Q: How does a binder grip a site made largely of small aliphatic side chains, glycine, proline and exposed backbone, with charged residues scattered among them? The target is a DUF3301 domain-containing protein from Gammaproteobacteria, and the binder is a nanobody.

Target: MTWLMILLMLAAPAIAYWSAGRAAAELAVHHGRRACYHAGVQWLDQSVHLVKVRLRRSESGWLGWERHFRFEYSSGGEDRRAGLVIMHGRALAGLVGPMPEEASVH

Starting nanobody: EVQLVESGGGLVQPGGSLTLSCAASGFTFSIAQMAWYRQAPGKKRELVAGINFLGSTKYMDSVKGRFTISRDNAKNSVYLQMNSLRAEDTAVYYCAAILYTDDNSSYWGQGTLVTVSS

The two are predicted to dock like this:
């Protein structure tokens, strides 16, 4: 009985960790999609992949999980290029993605 | 309000060197992708060099090995070191900030003229 209650109390932080990771992934998909639309490239697979997690303090000073999400896009339809969305908790900490190669006024 | 102010342009002889600077304000510089574009008369504005917030760089093929982009997040500045300049590098050079936040916007400076002529 007592050790079961201890196990349940340990489950709460684990569930919170995984829930935060899922929320961050959903936000990373949003940011990656917008970056691809802005740059005029095709986002491949419509998903992101978690490739790195570390504990970091943000510029505003709060401690949280920094997660690196990889996404893939195509600029010409036959290439596959990688981008990266970096989240600190639910905040966008950075994005590595496509840059427009030409900035035509059209 | 976002401001990008280019400086360092001018007249230089072929084979010479020039350093362009761009001072940025009005946005979170540390997460922005920064780039230099150029536009010669009668041509489209083209990407010359870009640098992401992690410091990774990319260059157009014709400038690889001659131009170096860098950033200084403490000074909110991005630089373009141009070496071995050629007449075809003559253009107006624009600093650009590519932000992937709420409005996913690109912002541009007013440009600085670089002329490479004998």
């Amino acid at each position: 009985m007592t050790w079961l209650m201890i196990l349940l109390m340990l489950a709460a932080p684990a569930i919170a960790y995984w829930s935060a990771g899922r929320a961050a992934a959903e936000l990373a998909v949003h940011h990656g999609r917008r970056a691809c639309y802005h740059a005029g490239v095709q986002w491949l697979d419509q998903s992101v992949h978690l490739v790195k997690v570390r504990l970091r303090r943000s510029e505003s000073g709060w401690l949280g999980w920094e997660r690196h999400f990889r996404f893939e896009y195509s600029s010409g339809g036959e290439d596959r290029r990688a981008g990266l969305v970096i989240m600190h908790g639910r905040a966008l900490a950075g994005l590595v993605g496509p840059m427009p190669e030409e900035a035509s006024v059209h | 309000e976002v401001q990008l102010v280019e400086s360092g342009g001018g007249l230089v002889q072929p084979g010479g060197s020039l350093t362009l600077s761009c001072a940025a304000s009005g946005f979170t510089f540390s997460i922005a992708q920064m780039a230099w574009y150029r536009q010669a008369p009668g041509k489209k504005r083209e990407l010359v060099a870009g640098i992401n917030f992690l410091g990774s760089t990319k260059y157009m093929d014709s400038v690889k090995g001659r131009f170096t982009i860098s950033r200084d997040n403490a000074k909110n500045s991005v630089y373009l070191q141009m070496n071995s300049l050629r007449a075809e590098d003559t253009a107006v050079y624009y600093c650009a900030a590519i932000l992937y936040t709420d409005d996913n916007s690109s912002y541009w400076g007013q440009g600085t003229l670089v002329t490479v002529s004998s």

A: It has to cover nonpolar surface while satisfying the polar groups it buries. All structures and binding outcomes here are computed, not measured. Numbering runs sequentially along each chain, without an antibody scheme, and the parent sequence is the best design so far.

Q: What is the expected affinity change for the nanobody variant with Gln33Val and Tyr100Phe?

A: A predicted decrease. In the parent sequence, Gln33 in CDR1 and Tyr100 in CDR3 hydrogen-bond to the target backbone at Gly97 and Pro98, respectively. Neither new side chain can do that, which may explain the loss, though the variant has no reliable modelled pose.

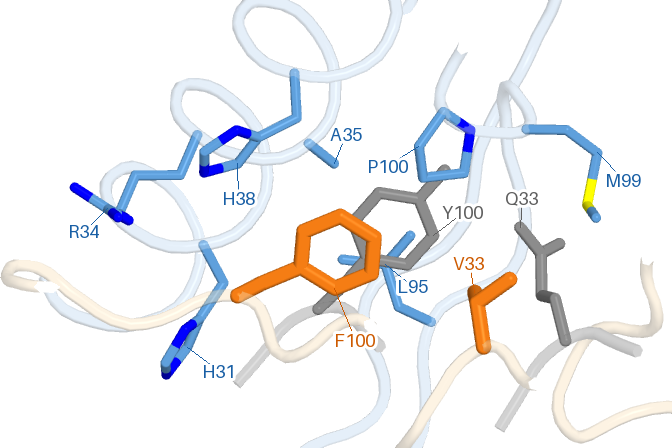
Gln33Val and Tyr100Phe, with old side chains gray, new ones orange, and target residues including Ala35, Leu95 and Met99 blue. Dashes in these pictures mark polar contacts in a single prediction; a bond that most other predictions lack is treated as absent in the text.

Q: How do Ile31Lys and Asp102Glu rate as a modification?

A: Highly beneficial, by prediction. Ile31 in CDR1 rests against target Ala93, whereas Lys31 forms a salt bridge with target Glu59. Position 102 in CDR3 bonds to target Arg34 through its own backbone either way. The binder's Gln33 and Tyr100 also gain packing around target Gly97. The charge pair is a plausible cause, but neither replacement is tested alone. Both enter the parent sequence.

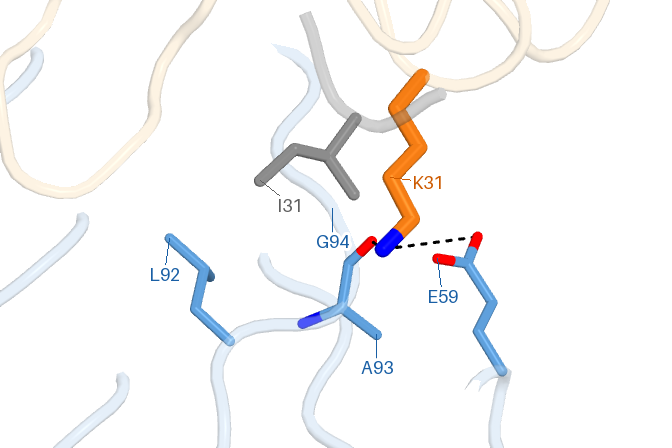
Ile31Lys with target Glu59, Leu92, Ala93 and Gly94.

Q: Does the variant with Tyr100Ile and Asp103Gln outperform this new parent sequence?

A: No, it is predicted to underperform badly, and no credible complex emerges. Tyr100 lies against target Ala35, Leu95, Gly97 and Pro98, while Asp103 only grazes target Arg34. Isoleucine probably cannot span the ring's surface, and it has no hydroxyl.

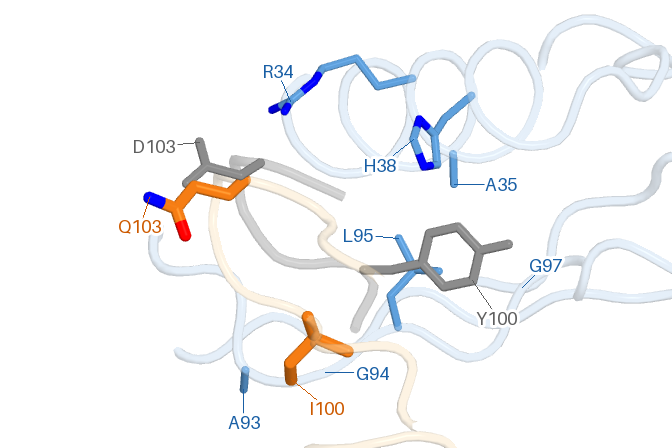
Tyr100Ile and Asp103Gln with target Arg34, Ala35, Leu95 and Gly97.

Q: Up, down or flat: binding after Asn52Asp and Phe53Ile?

A: Up, in the prediction, so both CDR2 replacements are carried forward. Position 52 touches target Val96 before and after. Ile53 keeps phenylalanine's contacts with the target strand at Gly94, Leu95 and Val96, but loses Ile86. A smaller aliphatic group seems sufficient there, although these contacts don't explain the gain.

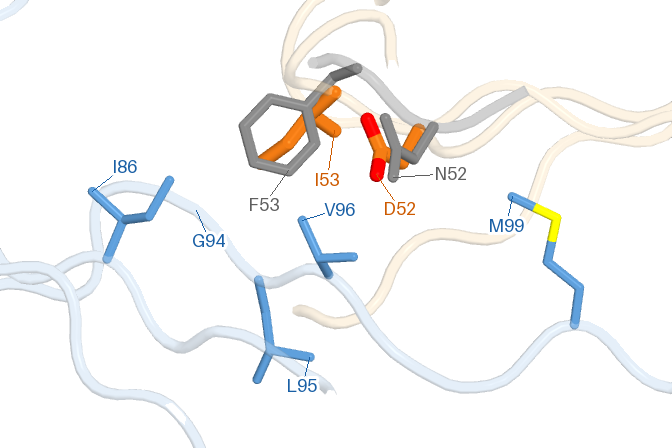
Asn52Asp and Phe53Ile with target Ile86, Gly94, Leu95 and Val96.

Q: Do Gln33Arg and Ile53Pro make the nanobody bind better?

A: No, predicted binding is far worse, with no dependable pose. Gln33 normally fits against target Val96, Gly97 and Met99, where arginine's charge may be hard to accommodate. Proline could also distort the CDR2 loop where Ile53 meets the target strand.

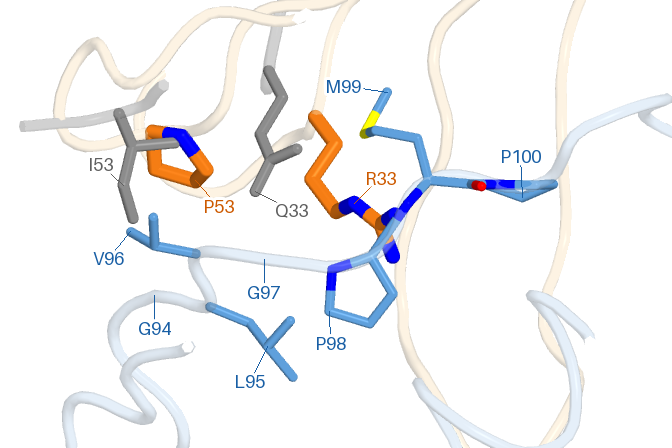
Gln33Arg and Ile53Pro with target Gly94 through Pro100.

Q: How should Gln33Phe with Tyr100Trp rank against the parent sequence?

A: Far below it in predicted binding. The variant cannot be placed with confidence, so its contacts are unknown. Phenylalanine lacks the amide that bonds to target Gly97, and tryptophan's donor sits differently from the hydroxyl that reaches target Pro98. Extra aromatic surface apparently doesn't compensate.

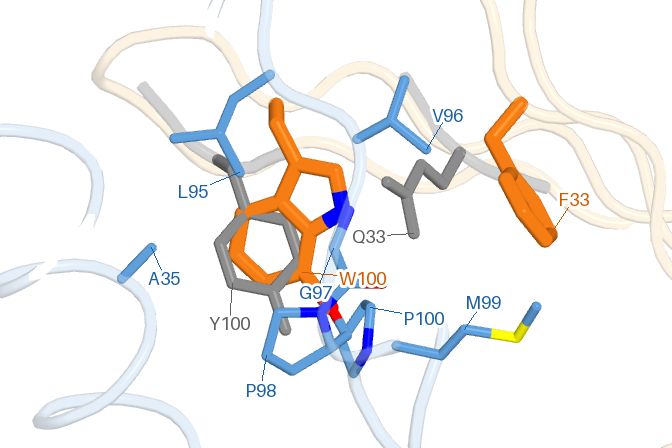
Gln33Phe and Tyr100Trp with target Ala35 and Leu95 through Pro100.

Q: What affinity change is expected from Gln33Met and Tyr100Ile?

A: A large computed decrease, again without a trustworthy complex. Methionine is about as long as glutamine, but these nonpolar side chains cannot donate hydrogen bonds to the target backbone. Hydrophobic contact alone seems inadequate for this loop.

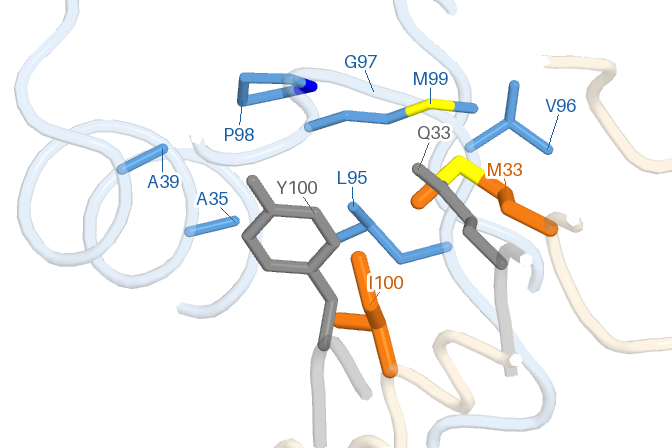
Gln33Met and Tyr100Ile with target Ala35, Gly97, Pro98 and Met99.

Q: How would you rate Tyr100Lys together with Thr101Val?

A: Harmful, the prediction suggests. Lys100 makes no lasting target contact, giving up tyrosine's packing and hydrogen bond. Val101 packs against target Leu92, which threonine only brushes. Elsewhere, binder Leu99 picks up target Ala35 and Leu95, while binder Asn104 loses target His38. CDR3 appears to rearrange and cover part of the vacated surface.

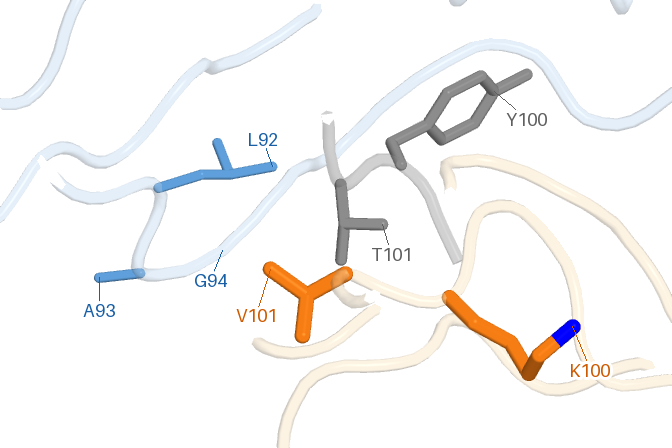
Tyr100Lys and Thr101Val with target Leu92, Ala93 and Gly94, the old binder laid onto the new pose.

Q: Does Asp52Val with Tyr100Leu outperform the parent sequence?

A: No, it falls far short in modelled binding and finds no convincing pose. Valine might seem compatible with target Val96, which Asp52 touches, but leucine cannot reproduce tyrosine's bond to target Pro98. The two effects can't be separated.

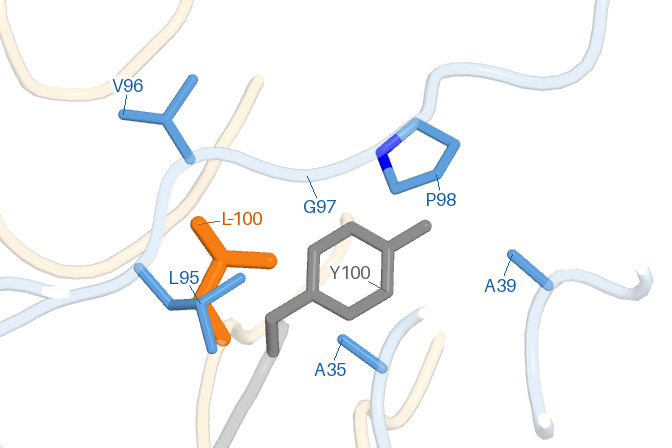
Tyr100Leu with target Ala35, Leu95 and Pro98, the variant laid onto the earlier design's pose.

Q: Is binding up, down or flat after Leu54Phe and Tyr100Lys?

A: Sharply down, as predicted, with the bound arrangement unresolved. Leu54 in CDR2 sits against target Val96, where a ring might crowd it. Lysine meanwhile offers a flexible, charged chain to the largely nonpolar patch under Tyr100.

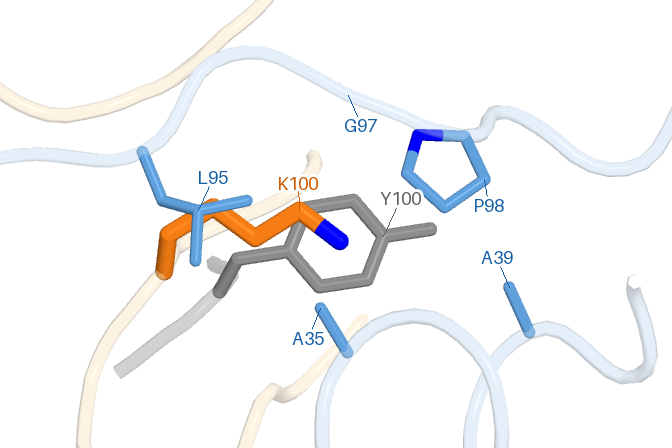
Tyr100Lys with target Ala35, Ala39, Leu95, Gly97 and Pro98.

Q: Do Asn104Phe and Ser105Gly improve binding?

A: Yes, predicted binding goes up, and both join the parent sequence. In CDR3, Asn104 contacts target His38, while Phe104 covers both His38 and Arg34 on the target helix. Ser105 has no stable contact, and Gly105 just skims that histidine. A ring suits the flat faces of histidine and arginine, and glycine may help the loop turn, but the credit belongs to the pair.

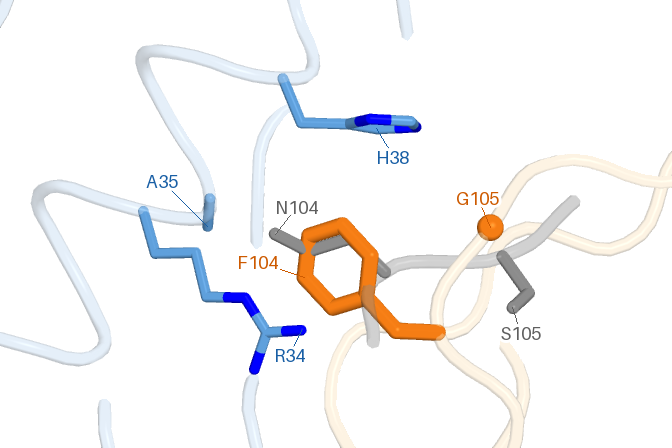
Asn104Phe and Ser105Gly with target Arg34, Ala35 and His38.

Q: Where does Gln33Tyr with Gly50Lys rank against the updated parent sequence?

A: Far below it in computed binding, with no reliable placement. Gln33 packs against target Met99, and Gly50 in CDR2 lies just within reach of that residue. Enlarging both may leave the methionine too little room.

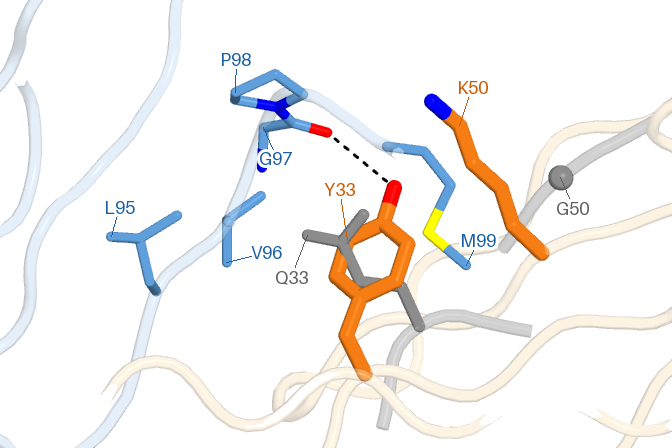
Gln33Tyr and Gly50Lys with target Leu95 through Met99.

Q: What is the expected affinity change for Gln33Phe and Ser106Gln?

A: A steep predicted decrease. Ser106 in CDR3 makes only glancing contact with target His38, so losing the bond from Gln33 to target Gly97 is the likelier cause. Without a believable pose, that remains an inference.

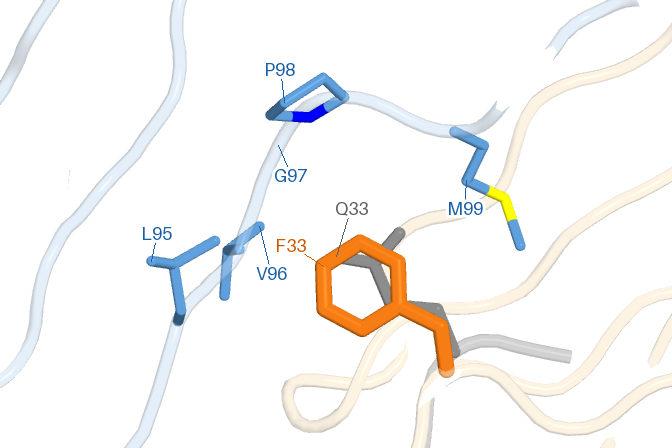
Gln33Phe with target Leu95 through Met99.

Q: How do Gln33Tyr and Ile51Leu rate?

A: Very harmful, according to the prediction, and no clear complex forms. The CDR2 replacement is conservative, at a position that hardly meets target Met99. Tyrosine at 33 can donate a hydrogen bond, but probably not from where glutamine's amide does.

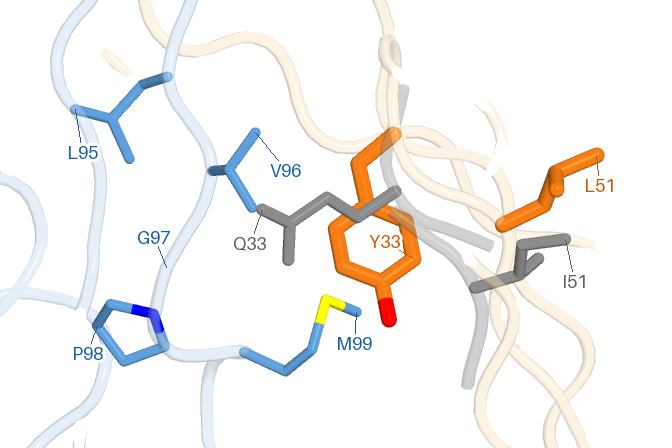
Gln33Tyr and Ile51Leu with target Val96, Gly97 and Met99.

Q: Does the variant with Gln33Ile and Ser106His outperform the parent sequence?

A: No, it is expected to underperform by a wide margin. Ile33 retains the packing against target Val96, Gly97 and Met99 but loses the hydrogen bond. His106 meets target Pro100, replacing serine's faint contact with target His38. Binder Lys58 trades target Met99 for a salt bridge with target Glu101, and binder Glu102 regains a backbone bond to target Arg34. However, binder Lys31 and Thr101 lose target Glu59 and Leu92, respectively. Packing at 33 seems insufficient, though the wider shifts may also matter.

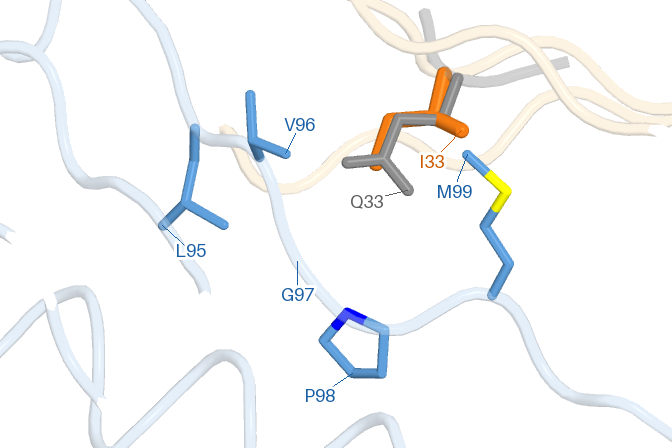
Gln33Ile with target Leu95 through Met99.

Q: Up, down or flat with Asp52Glu and Tyr100Leu?

A: Far down in predicted binding, with the pose uncertain. Glutamate keeps the charge beside target Val96 but adds length. Leucine removes the ring and hydroxyl that engage target Gly97 and Pro98, which looks like the more disruptive change.

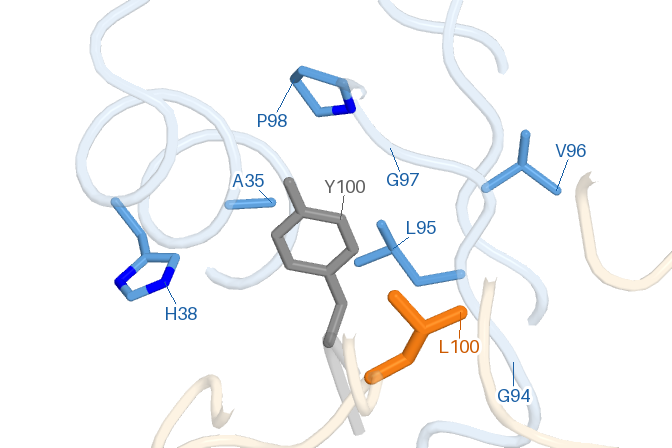
Tyr100Leu with target Ala35, His38, Leu95 and Pro98, the variant laid onto the earlier design's pose.

Q: Do Tyr100Lys and Gly105Leu make it bind better?

A: No, modelled binding is much worse, and the new contacts can't be assigned. Lysine again seems a poor substitute for tyrosine between target Ala35 and Pro98. Leucine may also restrict the loop where Gly105 passes target His38.

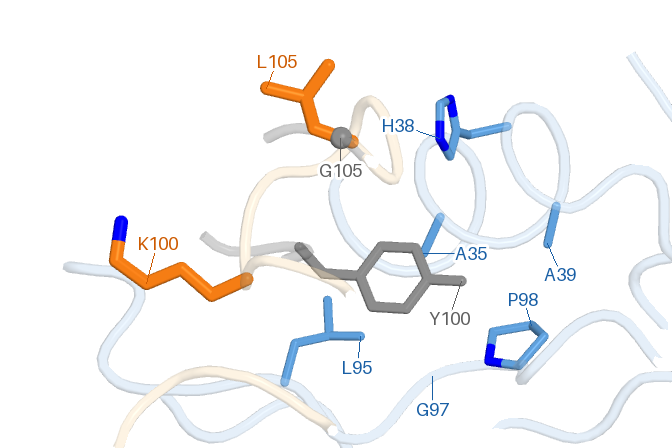
Tyr100Lys and Gly105Leu with target Ala35, His38 and Pro98, the variant laid onto the earlier design's pose.

Q: Which design is best overall?

A: The one carrying Ile31Lys, Asn52Asp, Phe53Ile, Asp102Glu, Asn104Phe and Ser105Gly. It is predicted to bind far better than the start, with moderate confidence in its interface.

Its sequence: EVQLVESGGGLVQPGGSLTLSCAASGFTFSKAQMAWYRQAPGKKRELVAGIDILGSTKYMDSVKGRFTISRDNAKNSVYLQMNSLRAEDTAVYYCAAILYTEDFGSYWGQGTLVTVSS

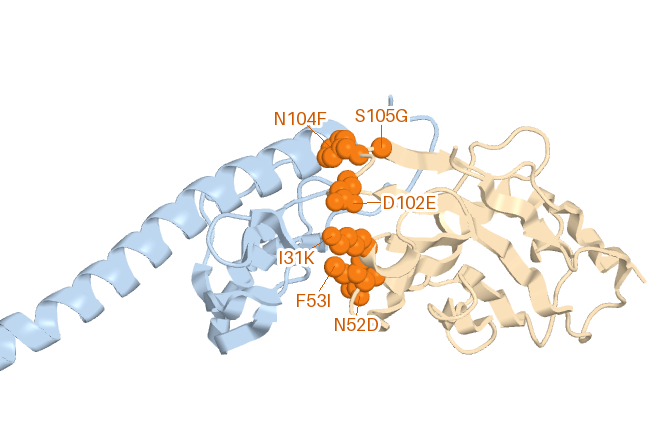
The whole final complex, with the target pale blue, the binder pale orange and side chains that differ from the start as orange spheres.

Q: So what does this target want from a binder?

A: The predictions favor glutamine at 33 and tyrosine at 100, which combine close packing with hydrogen bonds to the target backbone at Gly97 and Pro98. Around them, the binder's aliphatic Ile53 and Leu54 cover the target strand near Val96, and its Ile98 meets target Met99. Framework Tyr37, Arg45 and Leu47 hold the target backbone at Pro100, Ala103 and Glu101, although no variant tests them.

The predicted gains come in pairs around that core: lysine at 31 facing target Glu59, with glutamate at 102; aspartate at 52 with isoleucine at 53; and an aromatic ring at 104 against target Arg34 and His38, with glycine beside it.

They disfavor aliphatic, aromatic or positive replacements at 33, and exchanging Tyr100 for an aliphatic residue, lysine or even another ring. Every variant that alters either position fares worse, though each carries two replacements, so the case rests on that recurring pattern.